# Antibody substitutions against a DUF1330 protein

The target is a DUF1330 domain-containing protein from Roseovarius.

Target sequence: MGARAPHTASQPHQRLKKEVSMSTVMLSQITVKDPEKFQDYLGKSKSVAGRYGAELLYAGQVQDVLHGTPVAHRMIVMVRFPDRAALRGWFDDPEYKAIVPLREAASDQVLVAYSDAS

Its site spans a helix (P35 to K46), neighbouring strands that include V32, A59 and M75, and loop residues such as D34 and R74. The binder is an antibody Fv.

Starting sequence: VH: EVQLVESGGGLVKPGGSLRLSCAASGFDFNKYAMSWVRQTPEKRLEWVATIKSSGKKKYFPDSVQGRFTISRDNAKNSLYLQMNSLRAEDTAVYYCARKIFIYFEPEDGSWGQGTTVTVSS VL: DIVMTQTPLSLSVTPGQPASISCKSSQSVQNDLGMNLLNWYLQKPGQSPQLLIYLASNRASGVPDRFSGSGSGTDFTLKISRVEAEDVGVYYCLQDLNYPLTFGGGTKVEIK

In silico complex, binder last:
């Protein structure tokens, strides 16, 4: 399902006008402690994140270590937001803040925001 | 190592009641939602009830809503199904099943061996 | 309610030959993470149902690799690459996304 970016030199002026917005990817690295609470957290978090244009890119677990030291958390979730302001809006939303105790009871997570590579 | 053992089945007349029990071992019962599933004489599988790990949230299909009650005792690792106002169509083998949670290790998906309920006049 | 339609109703298979069973849902069975909450069970003669496949494609513990699941959304397939005598029984799919939880009608697999 991965789309290739069109990096040809065609139409640079159009790219300047339409590609102003930068997407932001949040990676959550997750150890689940309580699966029922985690399922509840996911539903509630998705409801809030949807208002900020969030799009799930991938969710999965470590199966094989191909090289190097394995990460501590076995599960990842990758979410794209339209821009950094949308991600920060979601994370600081009072409705999301109200879910944080559930997140912490259900799991141990590291949430990191990444910019597009340029 | 997961074990689920159902008991309490038997022959009952229409309108009667039965209480089924399921003894669980070999896993952390307190962390899992539990379900009852029944198999009719025609070999159809039908979901009957689910109870969340805390015991507070319970779900039923329309066919048994208001007649069946599900409960659990987490201290005793036990699951129960109280069946009231029984009808002939409730005749089935009743299985206790642990809900599969995709975030734990791969599962063997254990169901119990079942207990038979026959509703007949 | 999500209706699960399972085909065929029965299969008679020469030992060592492949088998394929279809399960179609009336609505998507994907959760909020895009995971398909679709399980396959086998009930061998005289036994309770046992899990073969969860999340549409993951083999349960102890399940031989001749069993594979595939599909997404509403269309799912269980394949047995080489049917053995121990594979006889009735196969069921289950959606575990929404209440009421619903099963397919079953597919009986026999050796001929």
């Amino acid at each position: 399902m991965g789309a290739r970016a069109p990096h040809t030199a065609s139409q640079p002026h159009q790219r300047l006008k339409k590609e102003v917005s930068m997407s932001t990817v949040m990676l959550s690295q997750i150890t689940v402690k309580d699966p029922e609470k985690f399922q509840d957290y996911l539903g509630k978090s998705k409801s809030v994140a949807g208002r900020y244009g969030a799009e799930l890119l991938y969710a999965g677990q470590v199966q094989d270590v191909l090289h190097g030291t394995p990460v501590a958390h076995r599960m990842i979730v990758m979410v794209r937001f339209p821009d950094r302001a949308a991600l920060r809006g979601w994370f600081d939303d009072p409705e999301y803040k109200a879910i944080v105790p559930l997140r912490e009871a259900a799991s141990d997570q590291v949430l990191v925001a990444y910019s597009d590579a340029s | 190592e997961v074990q689920l053992v159902e008991s309490g089945g038997g022959l009952v007349k229409p309108g009667g009641s039965l209480r089924l029990s399921c003894a669980a071992s070999g896993f952390d019962f307190n962390k899992y939602a539990m379900s009852w599933v029944r198999q009719t004489p025609e070999k159809r599988l039908e979901w009957v009830a689910t109870i969340k790990s805390s015991g507070k949230k319970k779900y039923f299909p329309d066919s048994v809503q208001g007649r069946f009650t599900i409960s659990r005792d987490n201290a005793k690792n036990s699951l129960y199904l109280q069946m009231n106002s029984l009808r002939a169509e409730d005749t089935a083998v009743y299985y206790c099943a642990r809900k599969i949670f995709i975030y734990f290790e791969p599962e063997d998906g254990s169901w119990g061996q079942g207990t038979t309920v026959t509703v007949s006049s | 309610d999500i209706v699960m339609t399972q085909t065929p109703l029965s299969l008679s298979v020469t030992p060592g030959q492949p088998a394929s069973i279809s399960c179609k849902s009336s609505q998507s069975v994907q959760n909020d993470l895009g995971m398909n909450l679709l399980n396959w069970y086998l009930q061998k003669p005289g036994q309770s149902p046992q899990l073969l496949i969860y999340l549409a494609s993951n083999r349960a513990s102890g399940v031989p690799d001749r069993f594979s699941g595939s599909g997404s959304g509403t269309d799912f397939t269980l394949k047995i690459s080489r049917v053995e005598a121990e594979d006889v029984g009735v196969y069921y799919c289950l959606q575990d996304l929404n209440y009421p939880l619903t099963f397919g009608g079953g597919t009986k697999v026999e050796i001929k």

H: and L: mark the antibody's heavy and light chains, each numbered sequentially; unprefixed residues are the target's. Each mutant is compared with the parent sequence, the best design up to that point. All structures and effects here are a model's predictions, plausible but unchecked by experiment.

## The loops around the helix

What follows from pairing H:A33Y in CDR-H1 with L:Y54D in the framework?

Prediction: Affinity rises, and both substitutions enter the parent sequence. The alanine only grazes E36, whereas the longer tyrosine hydrogen-bonds to D34 and rests on P35. Neither residue at L:54 makes lasting contact. Other contacts rearrange too, including a new H:K52 salt bridge to D34, so neither substitution earns sole credit.

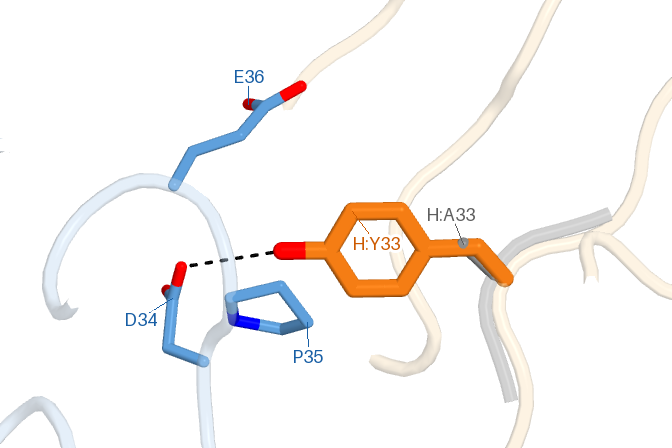
H:A33Y is shown beside D34, P35 and E36, with the old side chain gray, the new one orange and target residues blue. Here and below, any dashes link polar atoms that lie close in one sampled model; some don't hold up in repeat predictions, and the text doesn't count them.

How does L:N31A, in CDR-L1, affect the complex?

Prediction: Binding weakens, and the asparagine stays. It only brushes Q39, yet the mutant cannot be placed reliably on the target. So faint a contact explains little; the amide may help shape its own loop.

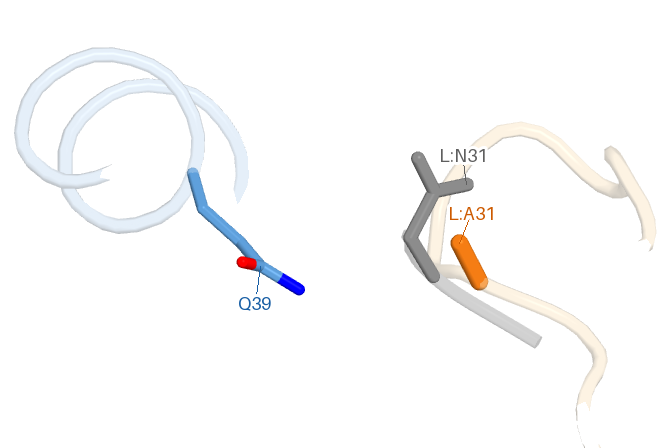
L:N31A is shown with Q39.

What about H:F101I, in CDR-H3?

Prediction: The substitution is tolerated but offers no advantage, and is not adopted. Isoleucine lies against P35 as phenylalanine does, suggesting that this contact needs no aromatic ring.

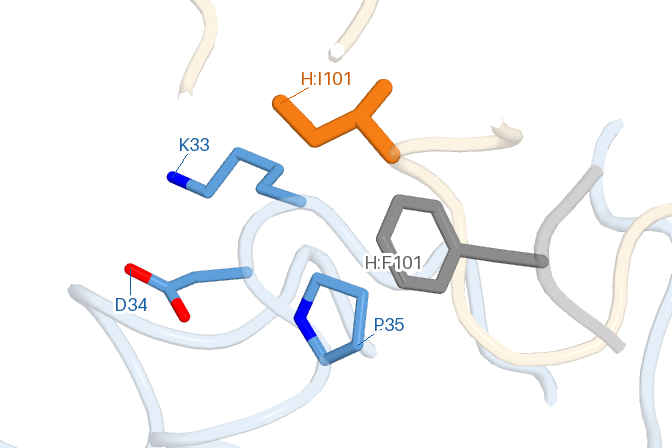
H:F101I appears alongside K33, D34 and P35.

## The light chain's loops

What happens with L:G34R, in CDR-L1?

Prediction: This one is advantageous and is carried forward. Glycine has no stable contact, but arginine reaches L56, lying against it and hydrogen-bonding to its backbone. L:D32 also regains a salt bridge with K46. The long side chain probably helps by offering both a nonpolar stem and a hydrogen-bond donor at its tip.

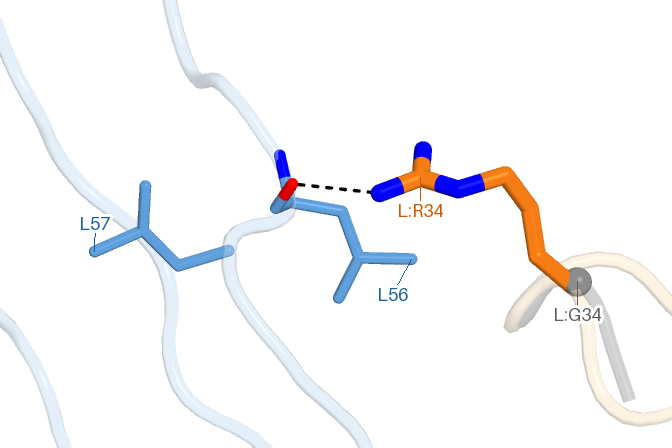
L:G34R is drawn with L56 and L57.

Where does the combination of H:F101N and L:M35F lead?

Prediction: The pair strengthens binding and joins the parent sequence. Asparagine keeps the contact with P35. Methionine at L:35 touches A59, G60 and M75, while phenylalanine here touches only A59. L:L33 trades L56 for M75, and H:Y33 loses D34 and P35. These contacts do not account for the gain, nor can it be assigned to either substitution.

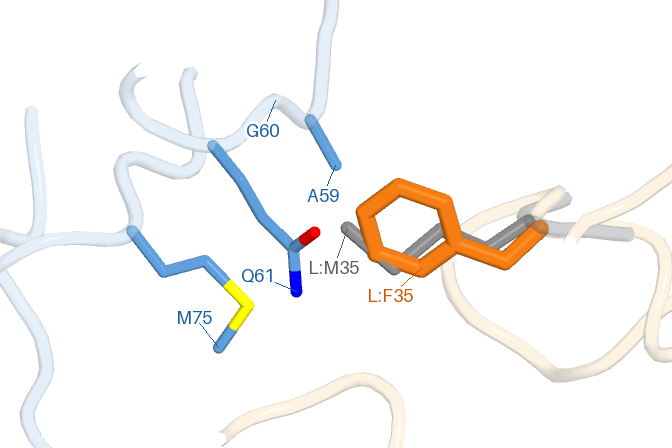
L:M35F is shown against A59, G60, Q61 and M75.

And L:Y99W, in CDR-L3?

Prediction: Affinity goes up, so tryptophan is retained. The tyrosine hydrogen-bonds to E36, which the tryptophan scarcely meets, but H:Y33 now bonds to that glutamate instead. The larger ring may therefore act indirectly, by changing how its neighbours meet the helix.

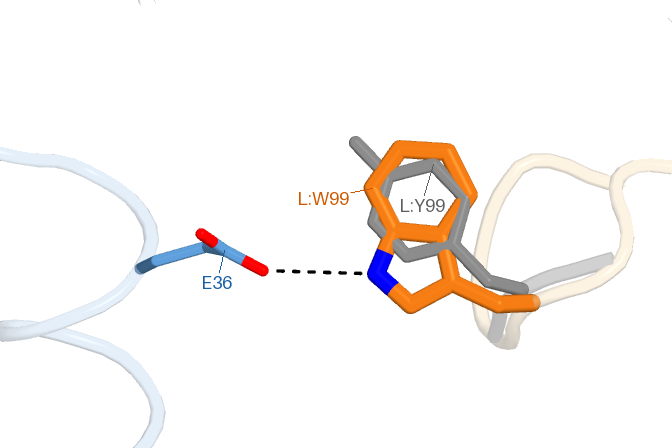
L:Y99W is pictured with E36.

## The heavy chain near P35

What do two lysines, H:Y103K and L:N31K, do?

Prediction: They are severely damaging, and the parent sequence stands. H:Y103 nestles among V32, P35, F38 and M75 and hydrogen-bonds to Q39, which L:N31 just touches. The mutant has no dependable pose. A charge in that nonpolar hollow is likely to be costly, but L:31 has already proved sensitive, so either lysine could contribute.

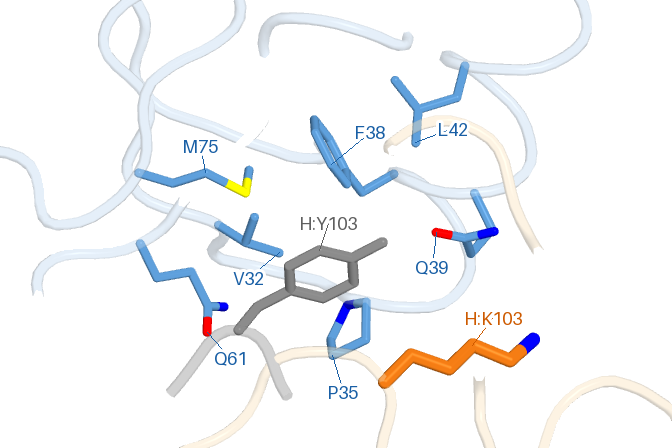
H:Y103K is overlaid on the earlier pose, with V32, P35, F38, Q39, L42, Q61 and M75.

How does H:Y33K compare with the parent sequence?

Prediction: Affinity falls sharply, and tyrosine remains. The tyrosine both lies against E36 and hydrogen-bonds to it. Lysine forms a salt bridge there, as does H:K52, while H:F104 leaves P35. Exposed charge pairs compete with water, and these apparently cannot replace the ring's broad, rigid surface.

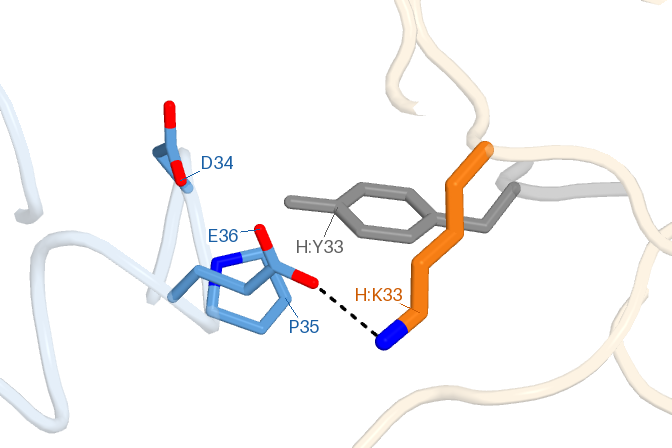
H:Y33K is shown near D34, P35 and E36.

What is the effect of H:F104E, in CDR-H3?

Prediction: Binding is essentially unchanged, so phenylalanine stays. Its contact with P35 gives way to a glutamate that touches T31 and hydrogen-bonds to the V32 backbone, with a further bond from its own backbone to R74. H:N101 also bonds to the V32 backbone. The polar gains seem merely to offset the lost packing.

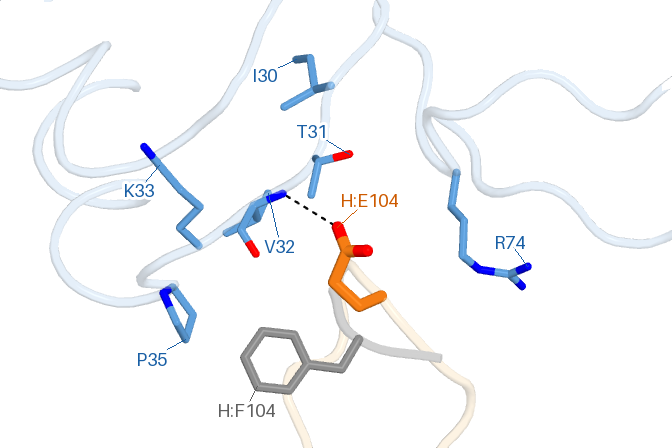
H:F104E is drawn among I30, T31, V32, K33, P35 and R74.

What comes of H:K52R, in CDR-H2?

Prediction: The substitution weakens binding and is set aside. Lysine pairs with D34, whereas arginine leans on E36 and forms its salt bridge there. H:Y33 loses its hydrogen bond to E36, so in this pose the two may compete for one partner.

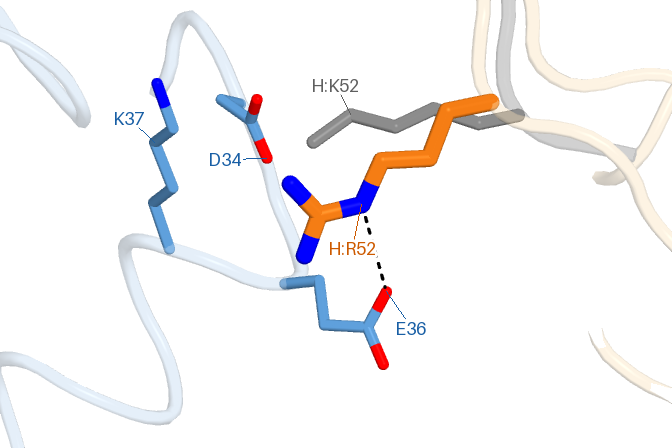
H:K52R appears with D34, E36 and K37.

## The nonpolar patch and its rim

What does L:L33G do in CDR-L1?

Prediction: Binding is greatly weakened, and leucine is kept. It fits against L42, A59, M75 and V77, bridging helix and strands; with glycine, no convincing pose emerges. Removing the side chain presumably uncovers this nonpolar patch and may loosen the loop.

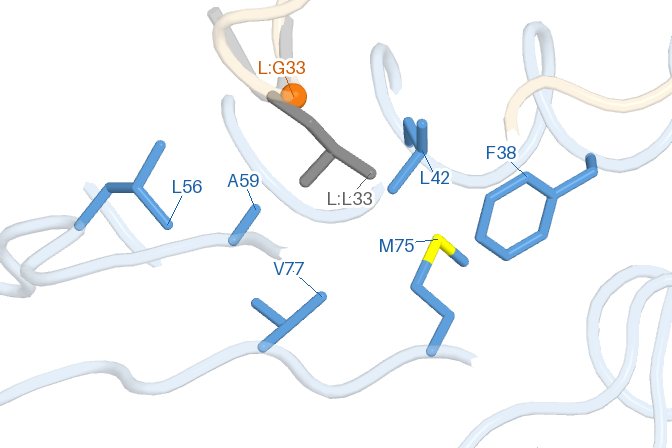
L:L33G is superimposed on the earlier pose, with F38, L42, L56, A59, M75 and V77.

How do H:F104T and L:W99N fare together?

Prediction: Affinity drops, and neither is adopted. Threonine gives up the phenylalanine's contact with P35 and only skims Q61 and R74. Asparagine loses even the tryptophan's light touch on E36, and H:Y33 switches its hydrogen bond from E36 to D34. Two large rings go with little in return, though their shares cannot be separated.

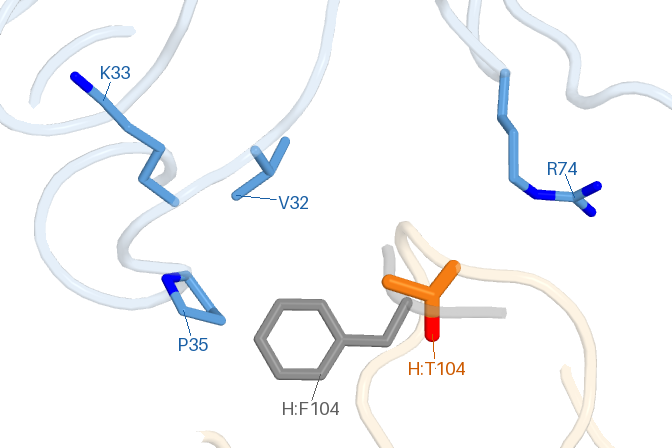
H:F104T is shown with V32, K33, P35 and R74.

What about H:Y103V with L:F35Y?

Prediction: The combination is heavily damaging and is discarded. Valine loses the tyrosine's contacts with V32, P35, F38 and M75, and hardly reaches Q39. At L:35, phenylalanine now covers A59, G60 and M75; tyrosine keeps only A59, adding a hydrogen bond to its backbone. The vacated hollow is a plausible cause, but neither substitution is tested alone.

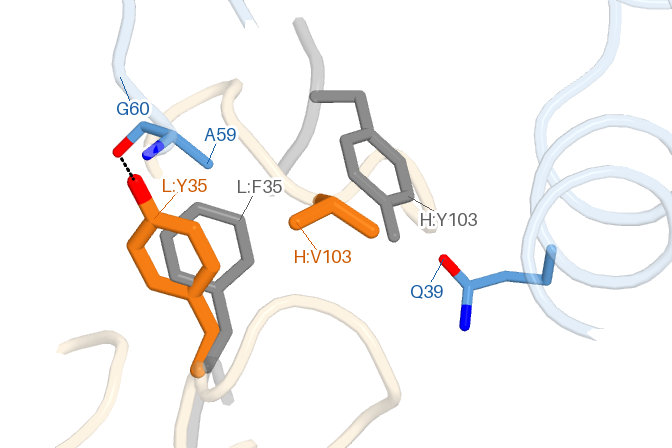
H:Y103V and L:F35Y are drawn with Q39, A59 and G60.

## The target's loops and the start of the helix

What happens when H:F104E is paired with L:D54Y?

Prediction: Together they strengthen binding, and both pass into the parent sequence. The pose shifts. Glutamate replaces the P35 contact with a hydrogen bond to the V32 backbone, which H:N101 also engages. H:Y33 moves from E36 to D34, H:K52 releases D34, and H:Y59 loses a bond to E36.

Since H:F104E alone is neutral, restoring L:Y54 makes the difference, at least alongside the glutamate. Aspartate there has no lasting contact and tyrosine only grazes R74, so the benefit is probably indirect.

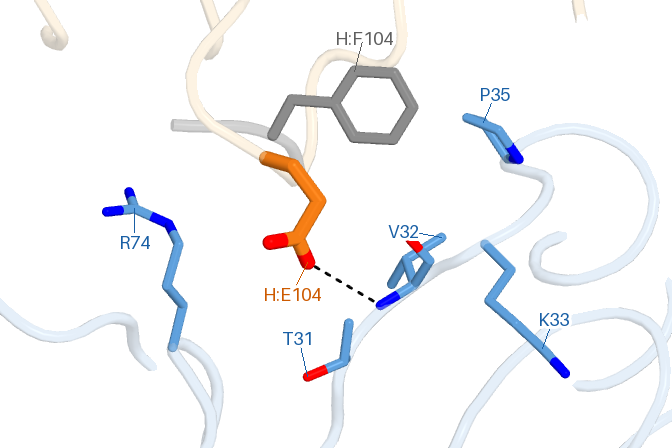
H:F104E is pictured with T31, V32, K33, P35 and R74.

How does the pair H:N101Y and H:Y103M perform?

Prediction: Affinity falls steeply, and the parent sequence is unchanged. Tyrosine at H:101 still touches P35, but lacks the asparagine's bond to the V32 backbone; H:E104 loses its bond there too. Methionine keeps V32, F38 and M75 but gives up P35 and a backbone hydrogen bond to Q61. New H:K52 salt bridges with D34 and E36 evidently do not compensate. Either substitution could be responsible.

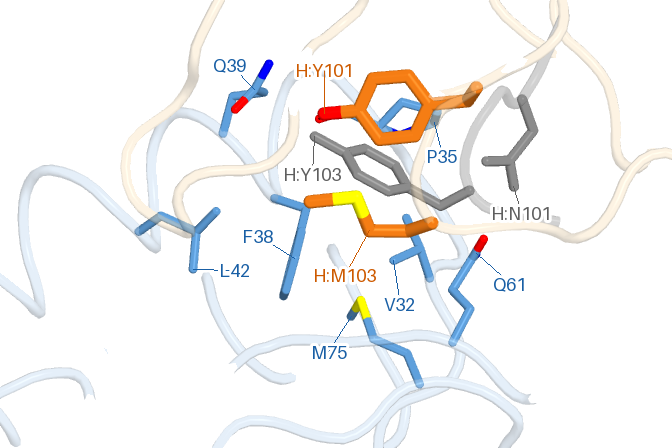
H:Y103M and H:N101Y are shown with V32, P35, F38, Q39, L42, Q61 and M75.

What does H:K52R do in the current parent sequence?

Prediction: Here it is advantageous, and it is kept. Lysine now has no salt bridge to lose and only brushes K37, while arginine lies against K37 despite their like charges. Added packing may outweigh the repulsion, though the contacts leave this uncertain. The opposite result earlier suggests that this position's preference depends on the pose.

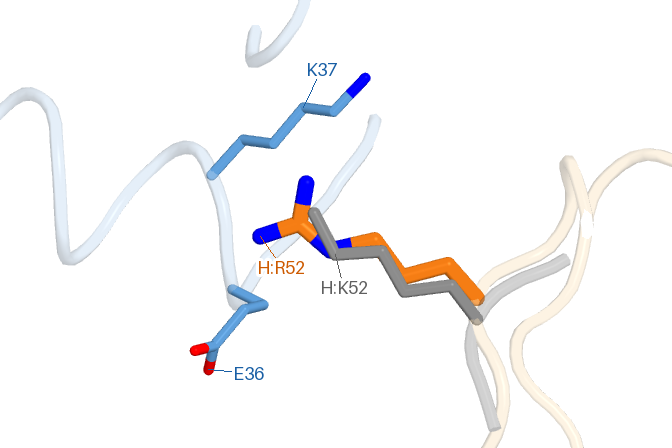
H:K52R is drawn beside E36 and K37.

## What the target wants

That last mutant is the best overall, with a confidently modelled interface and much stronger predicted binding than the start. It carries H:A33Y, H:K52R, H:F101N, H:F104E, L:G34R, L:M35F and L:Y99W, with L:Y54 restored.

Final sequence: VH: EVQLVESGGGLVKPGGSLRLSCAASGFDFNKYYMSWVRQTPEKRLEWVATIRSSGKKKYFPDSVQGRFTISRDNAKNSLYLQMNSLRAEDTAVYYCARKINIYEEPEDGSWGQGTTVTVSS VL: DIVMTQTPLSLSVTPGQPASISCKSSQSVQNDLRFNLLNWYLQKPGQSPQLLIYLASNRASGVPDRFSGSGSGTDFTLKISRVEAEDVGVYYCLQDLNWPLTFGGGTKVEIK

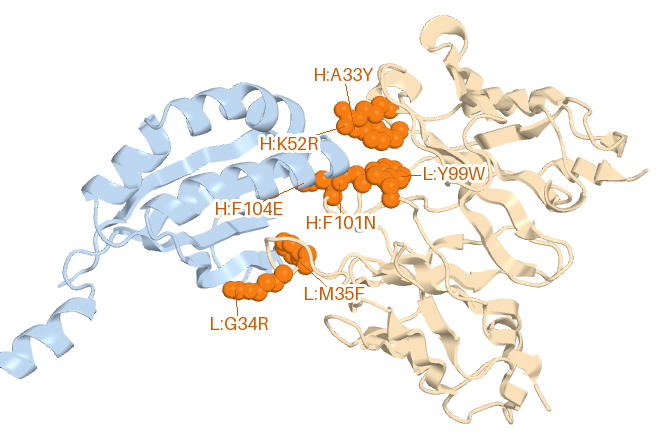
The final complex shows the target in pale blue and the binder in pale orange, with side chains that differ from the start as orange spheres.

The predictions favor a well-filled nonpolar centre: tyrosine at H:103 among V32, P35, F38 and M75, and leucine at L:33 against F38, L42, L56, A59 and V77. Beside them, L:F35 covers the strand from A59 to Q61.

At the rim, they favor large rings with hydrogen-bond donors, H:Y33 and L:W99, facing D34 and E36. Polar H:N101 and H:E104 engage the V32 backbone, with the glutamate favored alongside L:Y54. Acidic L:D32 and H:E105 pair with K46 and R74, though neither is varied. Arginine is preferred to glycine at L:34, although its L56 contact does not persist in the final model, and to lysine at H:52 only in the later pose.

The predictions argue against stripping the side chain from L:33, replacing L:N31, or trading H:Y33 for lysine to gain a salt bridge. Replacing H:Y103 also looks risky: every mutant that does so has much weaker predicted binding, although each carries a second substitution.